# Interface substitutions in a nanobody designed against the CHD1L helicase ATP-binding domain

The starting design is a 124-residue nanobody (VHH) modelled against the helicase ATP-binding domain of human chromodomain-helicase-DNA-binding protein 1-like (CHD1L). All structures and binding effects described here are computed predictions, not experimental measurements. Numbering runs sequentially along each chain, without an antibody scheme.

Target sequence: AQRFHCQNGCILGDEMGLGKTCQTIALFIYLAGRLNDEGPFLILCPLSVLSNWKEEMQRFAPGLSCVTYAGDKEERACLQQDLKQESRFHVLLTTYEICLKDASFLKSFPWSVLVVDEAHRLKNQSSLLHKTLSEFSVVFSLLLTGTPIQNSLQELYSLLSFVEPD

Starting design: QVQLVESGGGLVQAGGSLRLSCAASRYIEGILIMAWFRRAPGKEREFVAAIFAVGGITYYADSVKGRFTISRDHAKNTVSLQMNSLRPEDTAVYYCAINVLKPVRRFLILEEYWGQGTRVTVSA

Structure prediction before any mutation:
Amino acid sequence: AQRFHCQNGCILGDEMGLGKTCQTIALFIYLAGRLNDEGPFLILCPLSVLSNWKEEMQRFAPGLSCVTYAGDKEERACLQQDLKQESRFHVLLTTYEICLKDASFLKSFPWSVLVVDEAHRLKNQSSLLHKTLSEFSVVFSLLLTGTPIQNSLQELYSLLSFVEPD
Amino acid sequence: QVQLVESGGGLVQAGGSLRLSCAASRYIEGILIMAWFRRAPGKEREFVAAIFAVGGITYYADSVKGRFTISRDHAKNTVSLQMNSLRPEDTAVYYCAINVLKPVRRFLILEEYWGQGTRVTVSA
């Protein structure tokens, strides 16, 4: 049988050299345009790459509304108020840390796709993140990682074990 | 199993043109991105051009902007690369690649398929 391989054999790598961000945005465009699934979509990433995600969303998908959910407690409270009043958005971009802090707010949305960038970091917070995410309504998850496939599969199996207990 | 087959490679003099095509051995549902890469002798594979399956957004390496045009045939899910104003440094094996969405239970998997390549030689 012919083997198909991305970076170490999973969707989580970037052997094409296009960037994981670009591939993810192409997915959102496909979902919205081909499958009539306009989200909402949730992106969890490290703070260090938050601005890159924002720039890439503007570059490749200016037609998709992207909310950057970040800042101190007061700034996030203002964002929550805005989102409750006028909630027309496709993508919400935030960090792991903020997601854990404001989980009660974020779980109130019916997420179509959850994206976890640099998923190899889940090893250090897997039980807390698993508990938090188990309370979210999420149809699909996409894990982005630069680590070897076996580490990515371990992270995937960890997520699968709490959302699909069978 | 799906295979990608490139065609259109060959020998051409500098300043000339070639058109590469890439076809899948079977219909593929869920293509997100179709792309061309190349590998020159002794060098690593490098990105050349890409096109989004939805919306048709194109993206090029700086070295080929203005000279190469990527396009697709929606009915056949095929991708082509029109290469104009070819230079000797464009000599390489050109690879077709696609990125395909596959949902598995509650996860989305993006699989990559690669062609075996077609040789392009640009003589001085």
């Amino acid at each position: 049988a012919q083997r198909f391989h991305c970076q170490n054999g999973c969707i989580l790598g970037d052997e094409m050299g296009l960037g994981k961000t670009c591939q993810t945005i192409a997915l959102f465009i496909y979902l919205a345009g081909r499958l009539n699934d306009e989200g909402p979509f949730l992106i969890l990433c490290p703070l260090s790459v938050l601005s890159n995600w924002k720039e890439e969303m503007q570059r490749f998908a200016p037609g998709l509304s992207c909310v950057t959910y970040a800042g101190d407690k007061e700034e996030r409270a203002c964002l929550q108020q805005d989102l409750k009043q006028e909630s027309r958005f496709h993508v919400l971009l935030t960090t792991y840390e903020i997601c854990l802090k404001d989980a009660s707010f974020l779980k109130s949305f019916p997420w179509s796709v959850l994206v976890v960038d640099e998923a190899h970091r889940l090893k250090n917070q897997s039980s807390l993140l698993h508990k938090t995410l188990s309370e979210f309504s999420v149809v699909f998850s996409l894990l982005l990682t630069g680590t070897p496939i076996q580490n990515s599969l371990q992270e995937l199996y960890s997520l699968l074990s709490f959302v699909e207990p069978d | 199993q799906v295979q990608l087959v490139e065609s259109g490679g060959g020998l051409v003099q500098a300043g000339g043109s070639l058109r590469l095509s890439c076809a899948a051995s079977r219909y593929i549902e869920g293509i997100l991105i179709m792309a061309w890469f190349r590998r020159a002798p002794g060098k690593e594979r490098e990105f050349v051009a890409a096109i989004f399956a939805v919306g048709g957004i194109t993206y090029y390496a700086d070295s080929v902007k203005g000279r190469f045009t990527i396009s697709r045939d929606h009915a056949k899910n095929t991708v082509s690369l029109q290469m104009n104003s070819l230079r000797p440094e464009d000599t390489a094996v050109y690879y077709c690649a696609i990125n395909v969405l596959k949902p598995v239970r509650r996860f989305l998997i993006l699989e990559e398929y690669w062609g075996q390549g077609t040789r392009v030689t640009v003589s001085a």

Binder residues L32 and I33 of CDR1, and F52, V54 and I57 of CDR2, cover a largely helical surface that includes target C22, Q23, A26, L27, I29, Y30 and F60. In CDR3, R106 and L108 form backbone hydrogen bonds with target S141 in a strand, while F107 reaches target L156 and L160. Framework residues F37, F47 and W114 meet the target loop carrying M16 and L18.

1. Substituting R to N at position 106 in CDR3 leaves computed binding about level with the start. Arginine bonds to the backbones of target V138 and S141 and lies against E164. Asparagine instead hydrogen-bonds to target E164 and touches L160, apparently an even exchange. The starting design is retained.

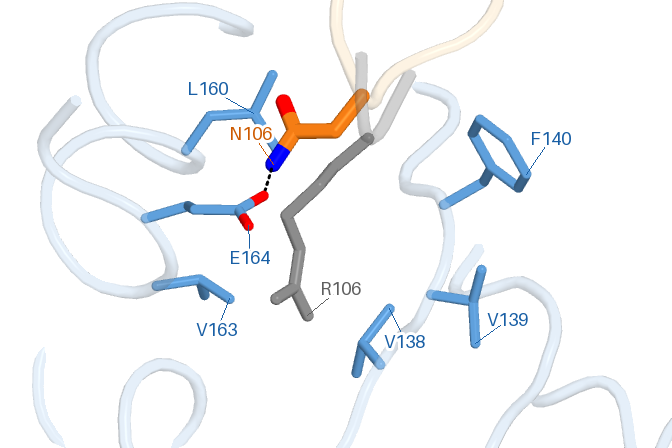
R to N at position 106 near target V138, L160 and E164, with the old side chain gray, the new one orange and target residues blue. Here and below, any dashes link polar atoms that lie close in one sampled model; some don't hold up in repeat predictions, and the text doesn't count them.

2. This variant combines I to T at position 33, Y to W at position 59 and F to E at position 107, and scores about the same as the start. Binder T33 keeps target L18 but loses Q23 and A26, and binder E107 trades hydrophobic contacts for a place near the like-charged target E164. In the shifted pose, W59 rests on target C22 and F60, whereas tyrosine only grazed L18 and R59. Gains may offset losses, and none of the substitutions is kept.

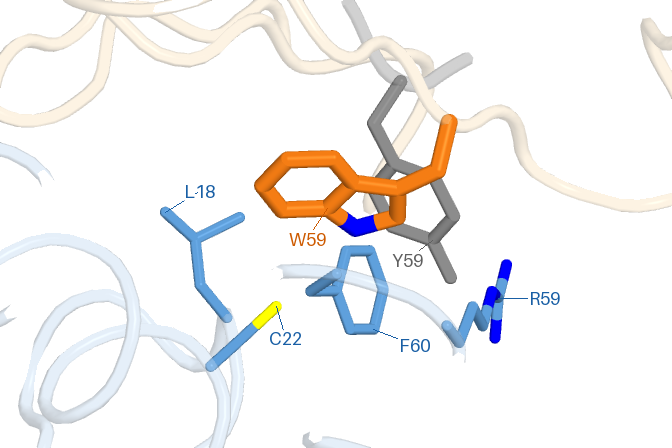
Y to W at position 59, with target L18, C22, R59 and F60.

3. With P to I at position 103 in CDR3, the modelled interface is essentially as good as before. Proline sits against target F140, which isoleucine only brushes. The binder moves, losing contacts with target M16 and gaining others with Q7, I11 and C22. Proline stays.

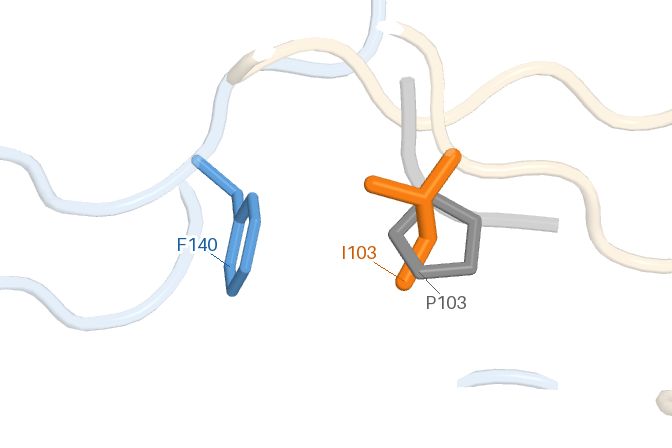
P to I at position 103, beside target F140.

4. Computed binding holds steady after I to W at position 57 in CDR2. Both side chains lie against target F60, so the larger ring appears to add little there, and it is not adopted.

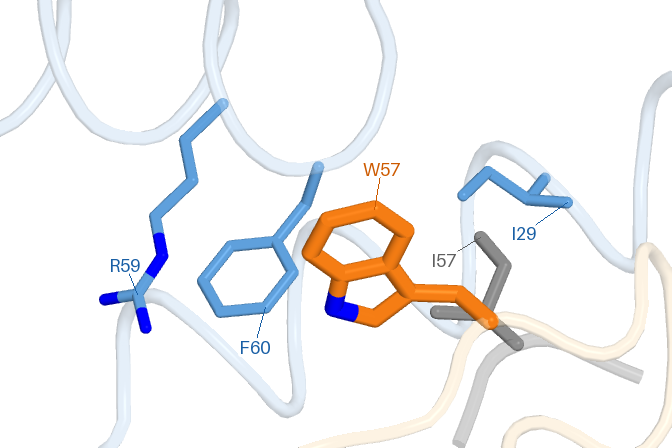
I to W at position 57, with target I29, R59 and F60.

5. The substitution E to D at position 112 in CDR3 makes computed binding go up. Glutamate contacts target C6 and M16, whereas aspartate meets G9 and I11 and hydrogen-bonds to the I11 backbone. The shorter side chain may place the same charge better for this bond, although the framework also resettles against target L12 and M16. This variant becomes the best design so far.

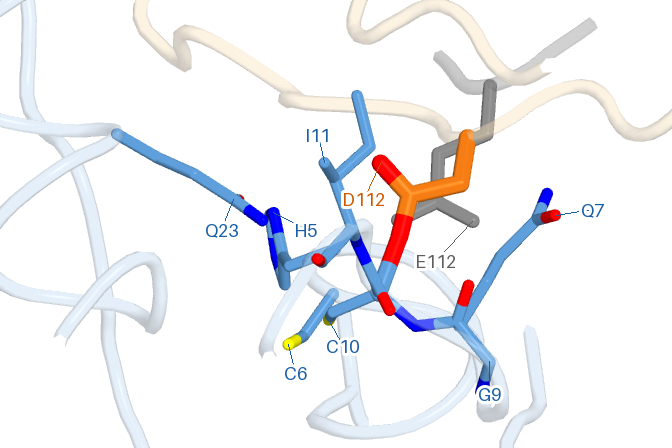
E to D at position 112, with target C6, G9 and I11.

6. A variant with K to R at position 102 in CDR3 scores below the best design so far and is set aside. Neither side chain touches the target consistently, so local contacts do not explain the decline. Elsewhere the pose changes, and binder F52 parts from target F60.

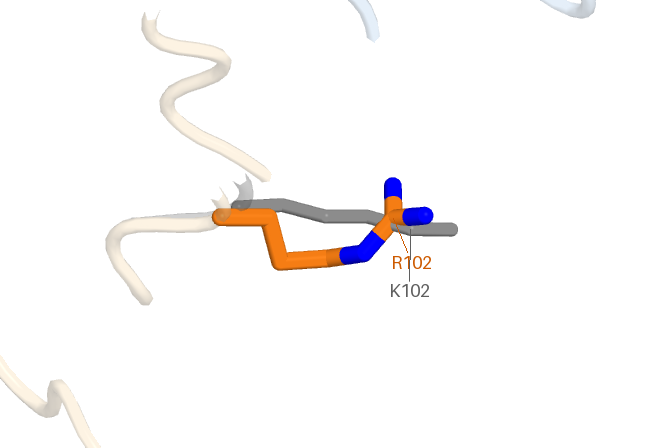
K to R at position 102, with no target residue close enough to be drawn.

7. Changing I to K at position 98 in CDR3 makes no appreciable difference to computed binding. Isoleucine has no stable target contact, and lysine only skims target M16 as the binder shifts. The position seems peripheral to the interface, and isoleucine remains.

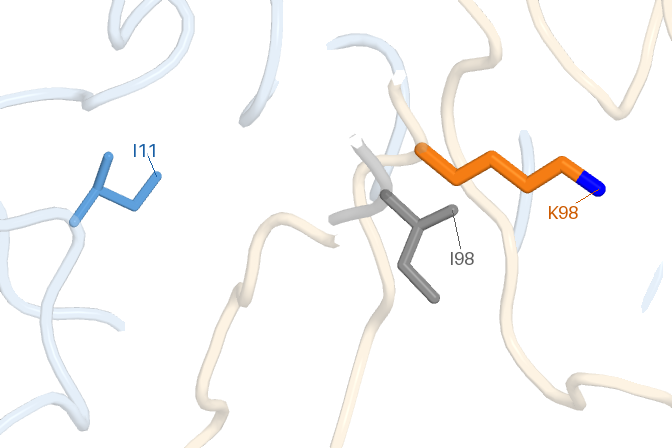
I to K at position 98, near target I11.

8. Together, E to D at position 29, L to V at position 101, K to R at position 102 and R to G at position 105 improve the modelled interface slightly. Binder D29 now grazes target Y30, while binder V101 keeps target L27 but releases Y30. R102 still has no steady partner. Glycine gives up the arginine's salt bridge with target D166, and nearby P103 settles against target F140, perhaps because CDR3 can bend more freely. No single substitution can be credited, and all four are carried forward.

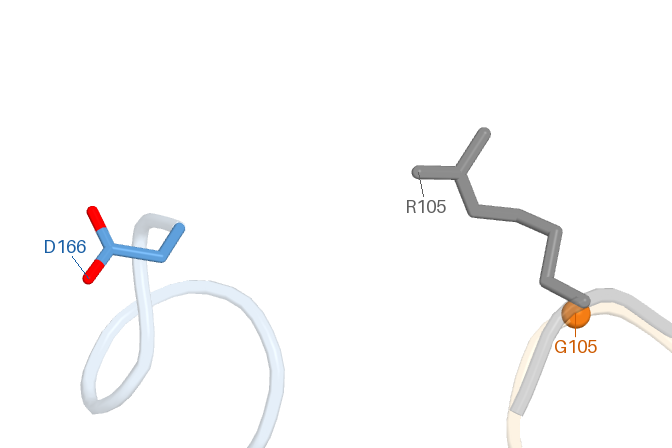
R to G at position 105, with target D166.

9. The variant with N to S at position 99 in CDR3 scores level with the best design so far. Asparagine touches target Q23, while serine also hydrogen-bonds to it and reaches target I11. The accompanying movement separates binder F107 from target S141 and L160, which may cancel any benefit. The variant is not retained.

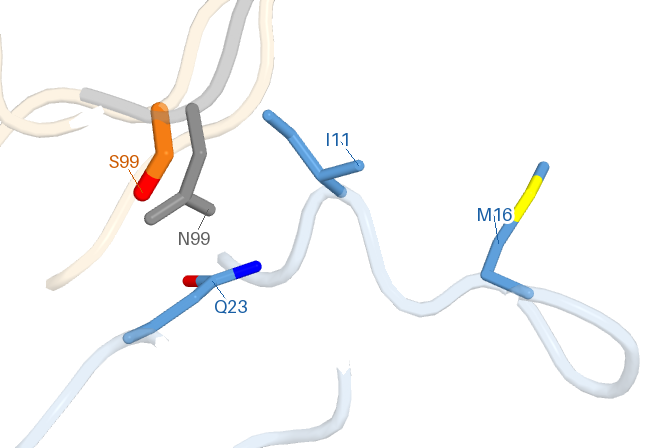
N to S at position 99, with target I11, M16 and Q23.

10. After D to H at position 112, computed binding is about unchanged. Aspartate now lies against target I11 and M16, close to the negative charge of E15. Histidine replaces that likely repulsion with a hydrogen bond, but the pose shifts and binder F107 loses target L143 and L160, a possible offsetting cost. Histidine is not adopted.

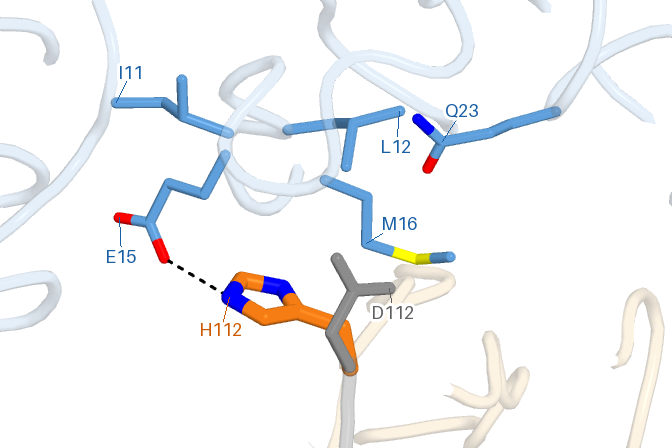
D to H at position 112, with target I11, E15 and M16.

11. Combining I to G at position 57, N to S at position 99 and D to I at position 112 sends computed binding slightly up. Glycine sheds only marginal contacts with target I29 and F60, and serine hydrogen-bonds to target Q23. Isoleucine removes the charge near target E15 and lies against L18 and Q23, while binder A35 and F37 also close on target L18. A better nonpolar fit is plausible, and since serine alone was neutral, the gain seems to need at least one of its companions. All three enter the best design so far.

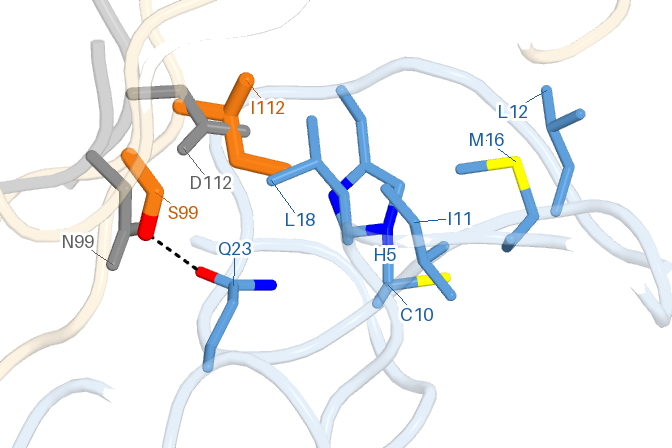
D to I at position 112 and N to S at position 99, with target I11, M16, L18 and Q23.

12. With G to N at position 30, V to G at position 54, S to D at position 99 and F to V at position 107, the modelled interface deteriorates. Binder N30 gains a hydrogen bond to target Y30, and binder D99 keeps one to target Q23. Glycine, however, scarcely reaches the target patch of I29, Y30, G33 and R34 that V54 covered. Binder V107 moves to target L156 and L159, and binder I33 loses target L18, C22 and Q23. Poorer packing along the helix is a plausible cause, though not an isolated one. The variant is dropped.

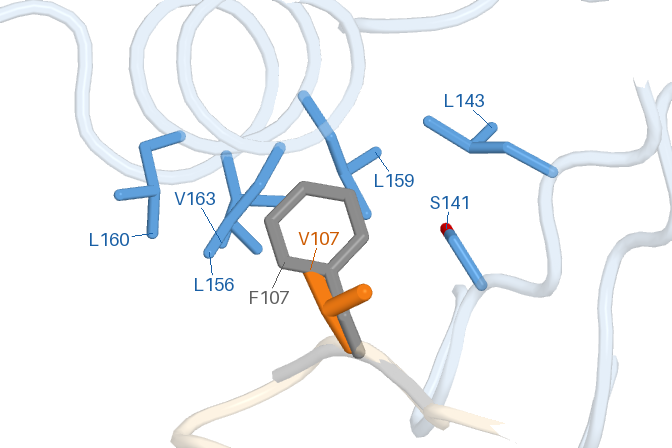
F to V at position 107, with target L143, L156, L159 and L160.

13. On its own, F to V at position 107 scores about the same as the best design so far. Valine keeps target L160 and V163 while losing S141 and L143, and binder R45 gains a salt bridge with target E15. The ring therefore seems dispensable, and this substitution alone does not account for the preceding decline. Phenylalanine stays.

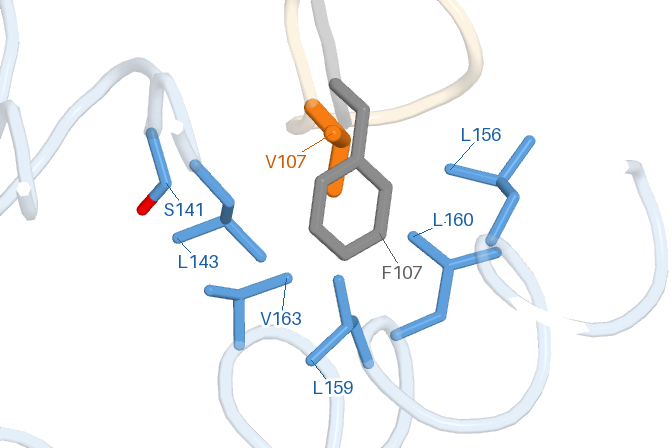
F to V at position 107, with target S141, L143, L160 and V163.

14. Substituting L to S at position 110 in CDR3 makes computed binding go down sharply. Leucine spans target Q23 in the helix and L142 in the strand. Serine hydrogen-bonds to target Q23 and pairs its backbone with target F4 as the binder repositions. These polar bonds apparently cannot replace a hydrophobic side chain filling that space, and leucine is retained.

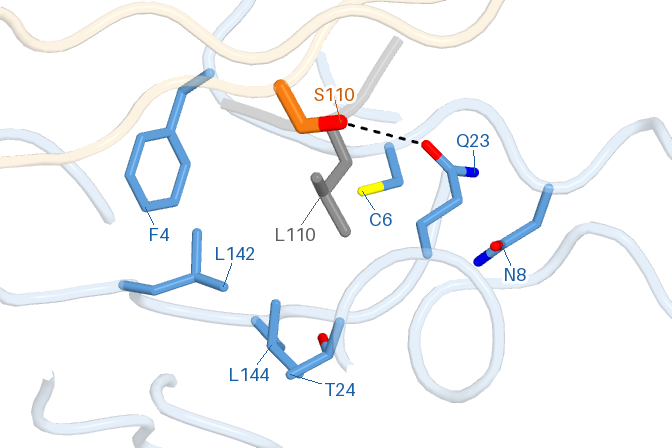
L to S at position 110, with target F4, Q23 and L142.

15. The change L to I at position 32 in CDR1 leaves computed binding much as it was. Isoleucine loses target A26 but holds L27 and Y30, which may preserve enough hydrophobic contact despite a shift in pose. It is not carried forward.

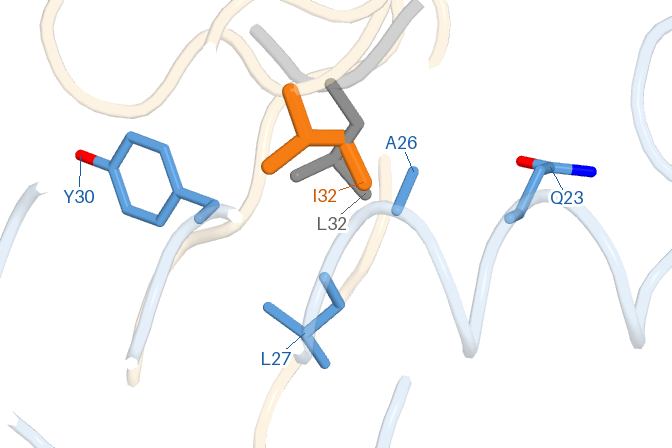
L to I at position 32, with target A26, L27 and Y30.

16. A variant bearing S to T at position 99, F to I at position 107 and I to T at position 112 scores on a par with the best design so far. Binder T99 touches target Q23 without the hydrogen bond, and binder I107 rests on target L156 and L160. T112 gives up packing against target L18 and Q23 for glancing contacts. New hydrogen bonds from binder R45 to target N8 and E15 may compensate in the altered pose. None of the substitutions is kept.

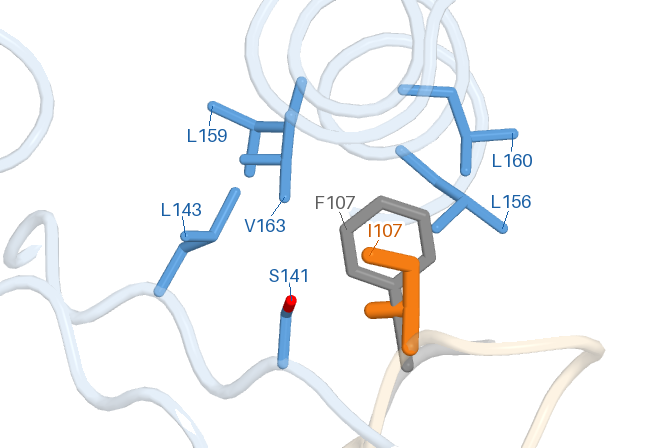
F to I at position 107, with target L143, L156, L160 and V163.

17. With I to L at position 31, A to V at position 35, F to W at position 107 and L to S at position 110, the variant scores far below the best design so far. Position 31 still only grazes target Y30, position 35 moves from target L18 to L12, and tryptophan extends to both ends of the target chain. Serine exchanges leucine's packing against target Q23 and L142 for backbone bonds to target R3 and H5. Its large cost alone in variant 14 makes it the likeliest cause, and the variant is rejected.

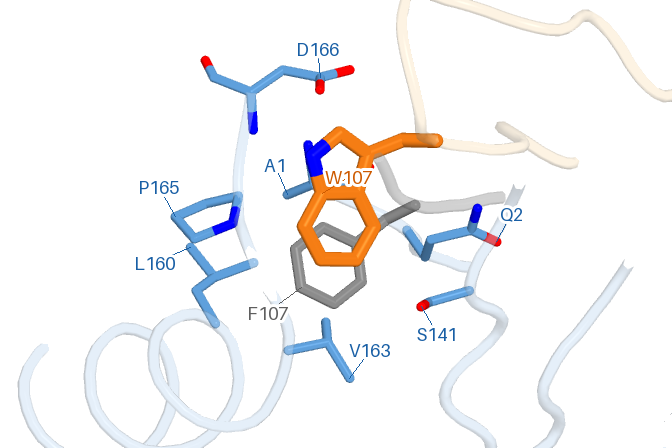
F to W at position 107, with target A1, Q2, S141, L160, V163, P165 and D166.

The best design overall is variant 11, whose computed binding is far above that of the start. It accumulates the substitutions of variants 5, 8 and 11, and differs from the start in carrying D29, G57, S99, V101, R102, G105 and I112.

Final design: QVQLVESGGGLVQAGGSLRLSCAASRYIDGILIMAWFRRAPGKEREFVAAIFAVGGGTYYADSVKGRFTISRDHAKNTVSLQMNSLRPEDTAVYYCAISVVRPVGRFLILEIYWGQGTRVTVSA

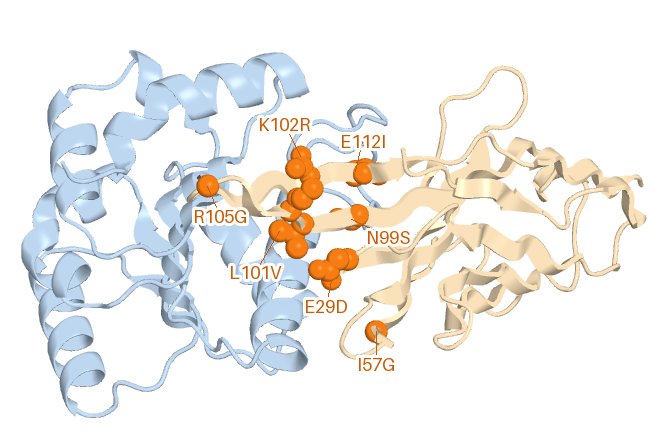
The final complex, with the target pale blue, the binder pale orange and side chains that differ from the start as orange spheres.

The predictions favor a binder that covers the target helix from C22 to R34 with nonpolar side chains, supplied here by L32, I33, F52, V54 and V101. CDR3 pairs its backbone with target S141 through positions 106 and 108, while L108 and L110 link helix and strand. The clearest preference is at position 110, for hydrophobic leucine over small, polar serine. The highest-scoring arrangement also gathers binder A35, F37 and I112 around target L18 and offers target Q23 a hydrogen bond from S99, although positions 99 and 112 accept alternatives. Position 107 faces a hydrophobic patch around target L160, where valine serves about as well as phenylalanine.

The predictions argue against serine at position 110 and, less certainly, against removing the side chain at position 54. Arginine at position 102 is unfavorable when introduced alone, even though the final design carries it. Extra bulk at position 57 brings no predicted advantage, nor do new hydrogen bonds where they cost CDR3 its packing against the target strand.